# Shaping a nanobody against an ABM domain-containing protein

Let's begin with the surface the nanobody covered. On our target, an ABM domain-containing protein, it ran from a helical stretch bearing glutamates, lysines and a few hydrophobic side chains into a loop with a methionine and two prolines.

Here is the target: MYARITHVKMTDVKAAVERINENKHLMTEMTGWISSRIVQVSDDEAMGIGFFQTKEDYEASEEQFGKIMGVMKDFMAGPPDVKSGNVLFHHEA

And the starting binder: QVQLQESGGGLVQPGGSLRLSCAASGTFFKYFGMGWYRQAPGKERELVASIGSDGSTRYAESVEGRFTISRDNVKNTLYLQMNSLKPEDTAMYYCRDFFGDSWGQGTQVTVSS

The predicted pose of the binder on its target:
């Protein structure tokens, strides 16, 4: 399991997330995509976490990631900070 | 808006090499993935190579080992180094910015003796 972690400053986090909800098909079209979460970490900051079955699925997702970020570009107040890596611990309720 | 301008195409003999360039203008160039596509007459546009925001690269099987995608984040330029060219590589080559979901106008590559 592999994850992309995206931290971005936004002019309106809730409006940006509404734009994502209107375009959810961009995520479901990614092969090997498991789930995504978007967390508002302050008034003007969002952190997205996307999970993929394999690193190869994560790498193949770069086109759709670009499109997803492009959908909400009007809300971006700066460049994204992106990290990625292997999921080393996974425990669910 | 992101604007893309391809260059470096031309006529080359089989076994020859070309280096394609794509100059990008706009914000956030280095933060998102880009790709090279090609379209031969009467065929659909196909992915040739892509480079991710993390620098990871992917290639079509038909070009792996012969073509190399790279980018220069200072110059905002995407490259495709094409070695050991074959007649079947003849096509219009396009660069694409995934963030802006935009295409360049294309550069023609013709491989013939």
């Amino acid at each position: 399991m592999y994850a992309r972690i995206t931290h971005v400053k936004m002019t309106d986090v809730k409006a940006a997330v509404e734009r994502i909800n209107e375009n959810k098909h961009l995520m479901t079209e990614m092969t090997g995509w498991i789930s995504s979460r978007i967390v508002q970490v302050s008034d003007d900051e969002a952190m997205g976490i996307g999970f993929f079955q394999t690193k190869e699925d994560y790498e193949a997702s770069e086109e759709q990631f670009g499109k997803i970020m492009g959908v909400m570009k009007d809300f971006m107040a700066g460049p994204p900070d992106v990290k990625s890596g292997n999921v080393l611990f996974h425990h669910e309720a | 808006q992101v604007q893309l301008q391809e260059s470096g195409g031309g006529l080359v003999q089989p076994g020859g090499s070309l280096r394609l360039s794509c100059a990008a203008s706009g914000t956030f160039f280095k933060y998102f993935g880009m790709g090279w596509y090609r379209q031969a007459p009467g065929k659909e546009r196909e992915l040739v190579a892509s480079i991710g925001s993390d620098g990871s690269t992917r290639y079509a099987e038909s070009v792996e080992g012969r073509f190399t995608i790279s980018r220069d984040n200072v110059k905002n330029t995407l490259y495709l180094q094409m070695n050991s060219l074959k007649p079947e590589d003849t096509a219009m080559y396009y660069c694409r910015d995934f963030f802006g979901d935009s295409w360049g106008q294309g550069t023609q590559v013709t491989v013939s003796s």

Every structure and outcome here came from computation, with no experiment to confirm it. Residues are numbered sequentially along each chain, without an antibody numbering scheme. Each variant was built on, and compared with, the best design so far, which I'll call the reference.

## 1. S56N

We start in the binder's CDR2 loop with S56N, where serine rested against target E59. The substitution did not alter the predicted affinity. Asparagine lay against the same glutamate, its amide apparently adding little, and the starting design remained the reference.

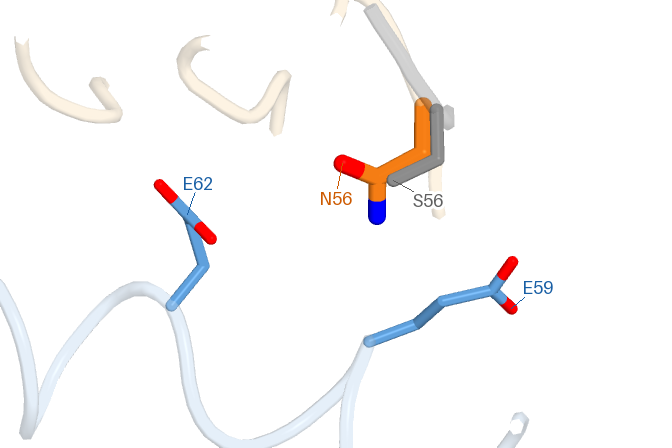
S56N beside target E59 and E62, with the old side chain gray, the new one orange and target residues blue. Here and below, any dashes link polar atoms that lie close in one sampled model; the text goes by what most predictions agree on, which may be fewer bonds.

## 2. F98V

In CDR3, F98V replaced a phenylalanine that leaned on target E62 and E63 and shared a backbone-to-backbone hydrogen bond with K67. Predicted binding was far worse than that of the reference. The binder could not be placed reliably, but a short, branched valine plausibly covered too little of the helix.

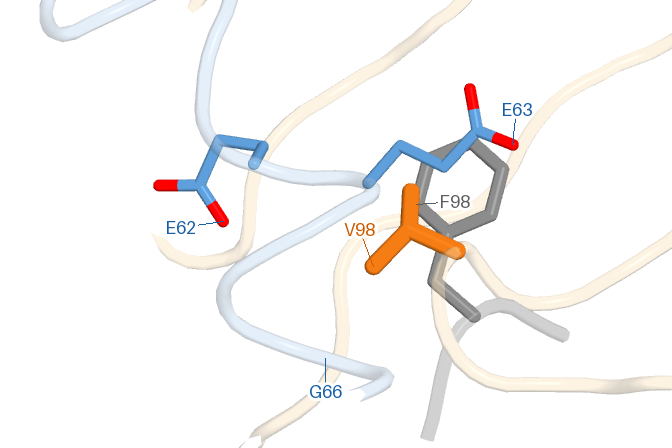
F98V laid onto the earlier design's pose, with target E62, E63 and G66.

## 3. F32S and G52A

Here F32S removed a CDR1 ring touching target F65, M69 and P80, while G52A enlarged a CDR2 glycine that grazed E62. With the pair, modelled binding dropped, and no dependable pose emerged. Lost hydrophobic contact or crowding could be responsible; we cannot separate the two.

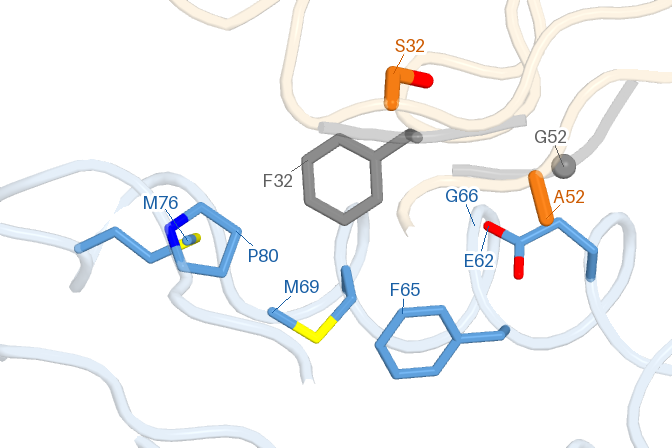
F32S and G52A among target E62, F65, M69 and P80.

## 4. D54A

D54A trimmed a CDR2 aspartate that hydrogen-bonded to target Y58 and sat near the like-charged E62. The change left predicted affinity about the same. Alanine made no lasting contact, so relief from repulsion may have offset the lost bond.

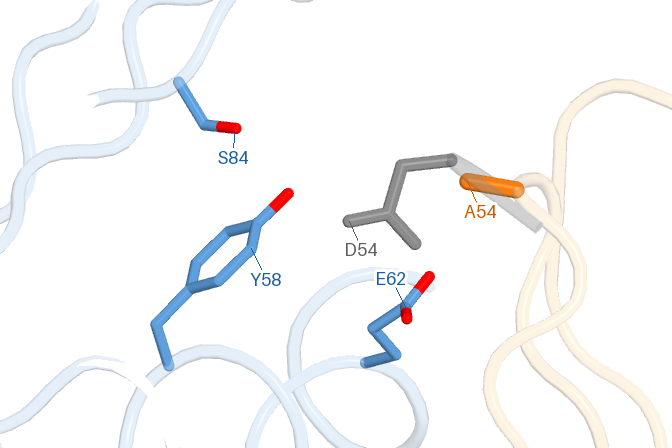
D54A near target Y58, E62 and S84.

## 5. F98S

F98S put serine in place of the binder phenylalanine contacting target E62, E63 and K67. Computed binding was far poorer than the reference's, and the pose was uncertain. Serine and valine both retain the backbone groups for hydrogen bonding, which suggests that the missing ring was the problem.

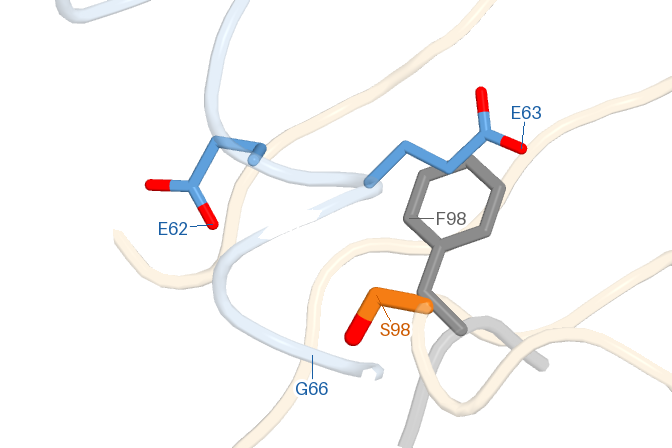
F98S superimposed on the earlier design's pose, beside target E62, E63 and G66.

## 6. F28W

Next came F28W in CDR1, where phenylalanine lay across target M76, G78 and P79. Binding rose, according to the model. Tryptophan touched the same residues, and its broader ring probably covered this nonpolar loop more fully. This variant became the reference.

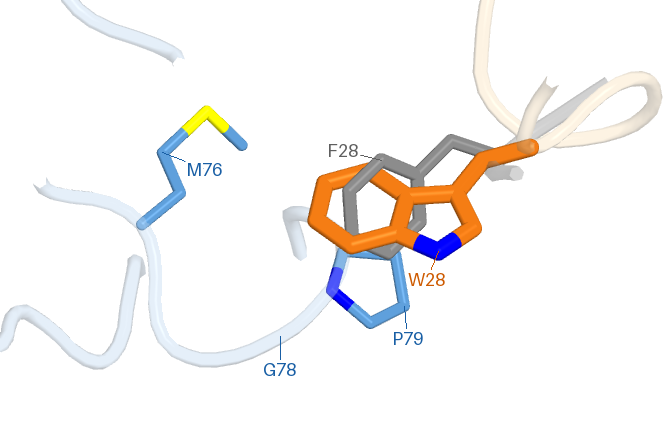
F28W against target M76, G78 and P79.

## 7. W28I

W28I exchanged that tryptophan, on target M76, G78 and P79, for isoleucine. The substitution decreased predicted affinity. Isoleucine reached only P79, and new hydrogen bonds from binder S53 to target E62 did not compensate. The loop seemed to want breadth as well as hydrophobicity, and W28 stayed.

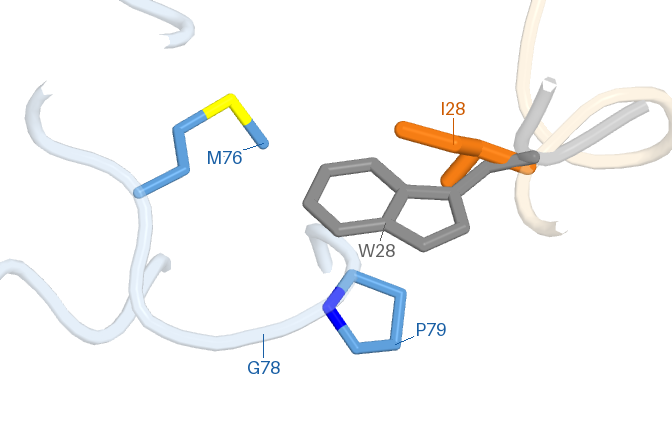
W28I beside target M76, G78 and P79.

## 8. Y31L

Further along CDR1, Y31L replaced a tyrosine resting on target P79 and P80. Modelled binding was worse than that of the reference. Leucine kept P79 but lost P80, although binder S53 and D54 gained hydrogen bonds to target E62 and S84, respectively. Aromatic faces stack well on prolines, which may be what leucine lacked.

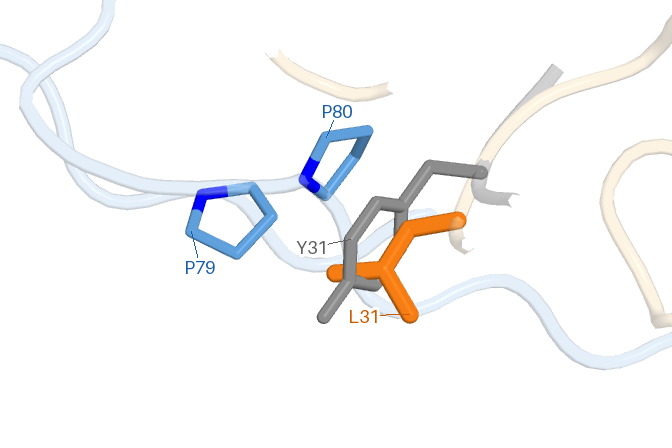
Y31L beside target P79 and P80.

## 9. S56V

With S56V, the binder serine against target E59 became a nonpolar valine. Binding held steady in the model. Valine kept that contact, and binder S53 gained hydrogen bonds to target E62. The hydroxyl at binder position 56 appeared dispensable, but the reference stood.

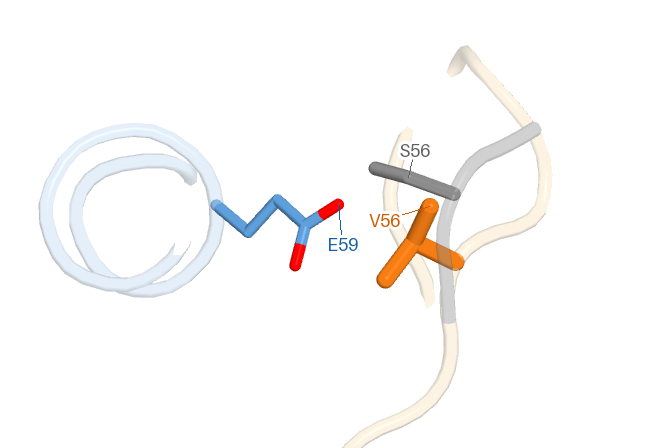
S56V next to target E59.

## 10. D54E

D54E lengthened the binder aspartate, which in this reference sat near target E62 without a steady bond to Y58. Predicted affinity was essentially unaltered. Glutamate formed a hydrogen bond to target Y58, but that bond was apparently worth little, and D54 was kept.

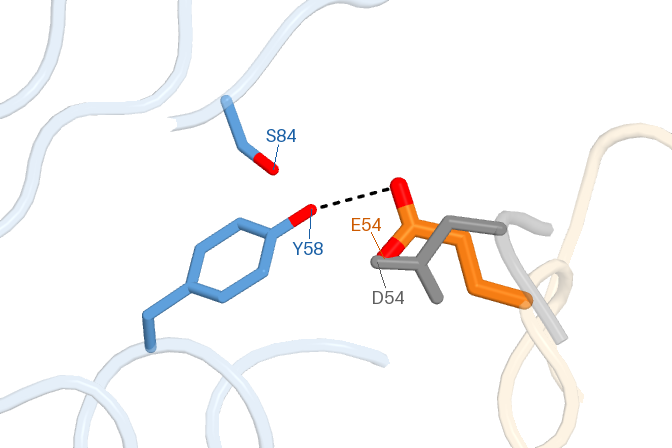
D54E with target Y58 and S84.

## 11. Y31F

Y31F took just the hydroxyl off the binder ring lying on target P79 and P80. Expected binding was on par with the reference. Phenylalanine held both prolines, which, set beside the leucine result, pointed to the ring as the useful part. Tyrosine stayed.

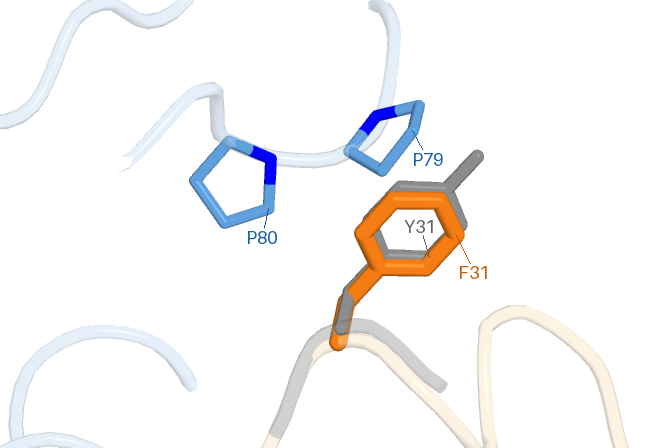
Y31F against target P79 and P80.

## 12. F32W

Then came F32W, enlarging the binder ring nestled among target F65, M69 and P80. Binding fell in the prediction. Tryptophan found no consistent contact, though the backbone of binder S53 gained a hydrogen bond to target E62. I would infer that this hydrophobic patch accommodated phenylalanine but not the bulkier ring.

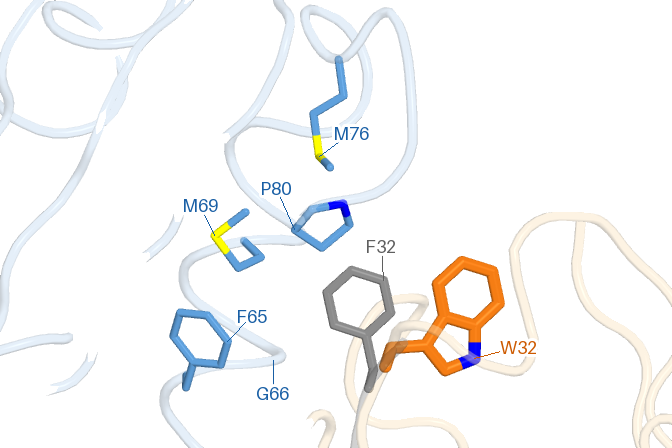
F32W among target F65, M69, M76 and P80.

## 13. S56L

S56L put a larger hydrophobic side chain where the binder's serine met target E59. The substitution made no real difference to computed affinity. Leucine also touched E59, and the binder's S53 backbone bonded to target E62. Position 56 looked tolerant, perhaps because it lay at the rim, and serine remained.

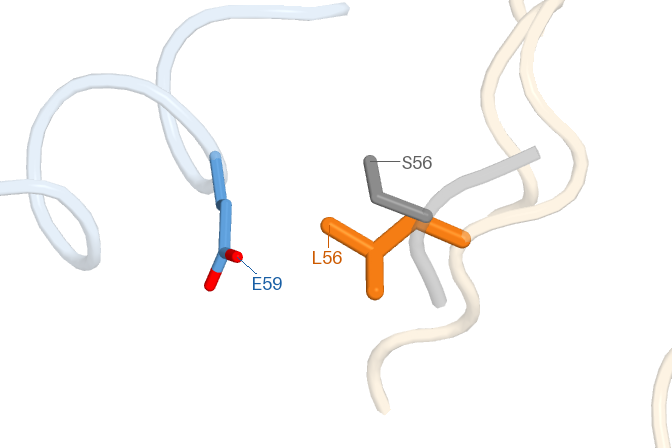
S56L alongside target E59.

## 14. G52Y

G52Y installed a tyrosine where the binder's glycine only brushed target E62. Predicted binding was far worse than the reference's. There was no trustworthy pose to inspect, but the ring may have lacked room, or CDR2 may have needed glycine's backbone freedom.

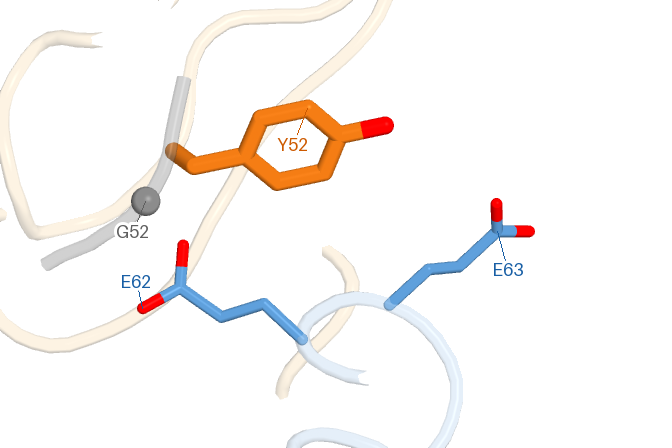
G52Y near target E62 and E63.

## 15. G33A and G100E

Two binder glycines changed together: G33A in CDR1, where glycine skimmed target E62, and G100E in CDR3, where it had no regular partner. Modelled binding rose sharply, and both substitutions entered the reference.

Binder A33 now pressed on target E62, and binder E100 formed a salt bridge with target K73. Target E63 also changed partners: it lost a hydrogen bond from binder Y37 and a salt bridge with R96, while gaining packing and a hydrogen bond from binder S50 and a salt bridge with R58. A filled gap, a new charge pair and this rearrangement could each have helped, so neither substitution gets sole credit.

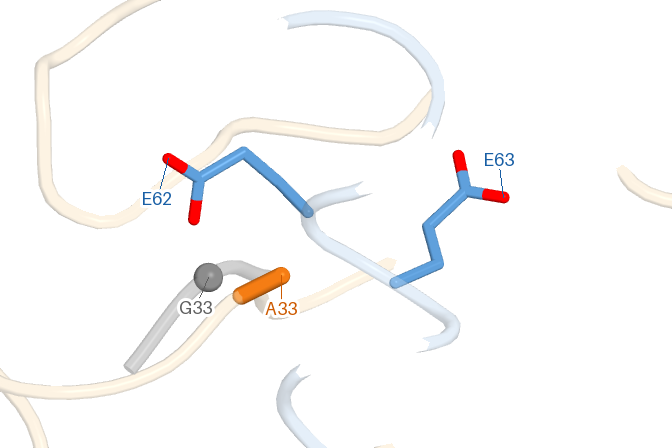
G33A beside target E62 and E63.

## 16. G52K and R96D

G52K added a positive charge at the binder glycine skirting target E62, while R96D reversed a CDR3 charge near target K67. Together they greatly decreased predicted affinity, and neither was kept.

Binder K52 lay against target E62, formed a salt bridge with it and hydrogen-bonded to the E59 backbone. Binder D96 had no stable contact, S56 lost target E59, and D54 no longer sat near target E62. These contacts hardly explain so large a loss, and either substitution could have caused it.

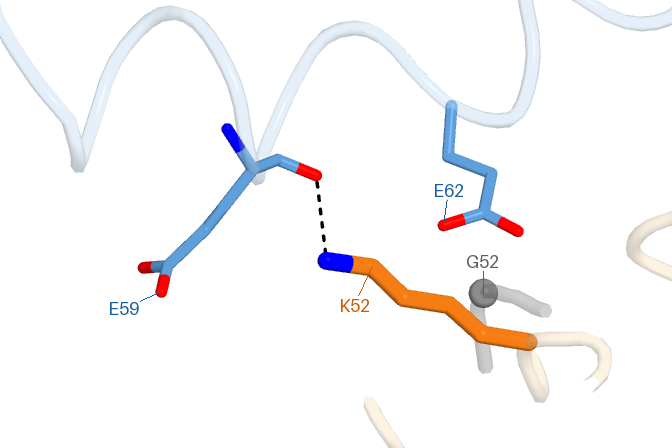
G52K with target E59 and E62.

## 17. D54S

D54S put a neutral serine where the binder's aspartate faced the negative charge of target E62. Predicted binding was better than that of the reference, and the substitution was kept. Serine hydrogen-bonded to E62 through both backbone and side chain, and binder A33 now also touched target E63. Since alanine had brought no gain, supplying a hydroxyl probably mattered beyond removing the charge, although alanine was tried in an earlier reference.

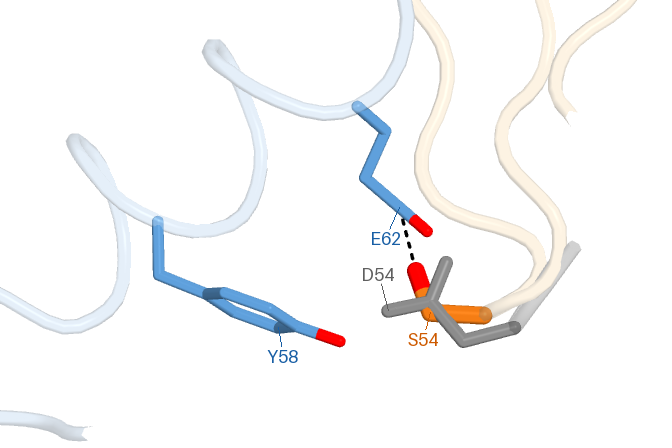
D54S beside target Y58 and E62.

## What this target wanted from a binder

The best design carried F28W, G33A, D54S and G100E, and was predicted to bind far better than the start.

Here is its sequence: QVQLQESGGGLVQPGGSLRLSCAASGTWFKYFAMGWYRQAPGKERELVASIGSSGSTRYAESVEGRFTISRDNVKNTLYLQMNSLKPEDTAMYYCRDFFEDSWGQGTQVTVSS

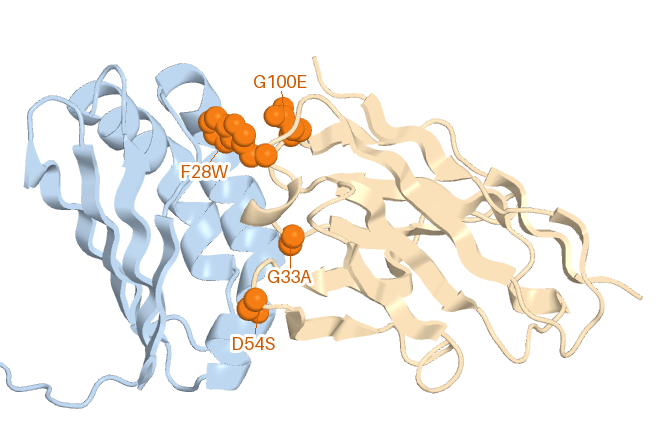
The final complex, with the target pale blue, the binder pale orange and side chains that differ from the start as orange spheres.

So what did the predictions favor? First, aromatic rings of suitable size. On the binder, that meant tryptophan at 28 over the target's M76–P79 loop, tyrosine or phenylalanine at 31 on the prolines, and phenylalanine at 32 against target F65, M69 and P80. Phenylalanine was also favored at binder position 98, finally resting on target E63 and K67. Binder F99 covered target M69, G70, K73 and M76, but was never varied.

Second, they favored partners for the helix's charges: binder S54 joining S53 at target E62, and binder S50 and R58 at target E63, though only position 54 of these was varied. A small alanine at binder position 33 and a glutamate at 100, facing target K73, were favored as a pair. Binder position 56 accepted everything tried.

Finally, the predictions argued against giving up the binder's rings at 28, 31 or 98, or enlarging the one at 32. Every variant that replaced G52 also fared worse, though only tyrosine was tried alone, so that glycine looked best left in place.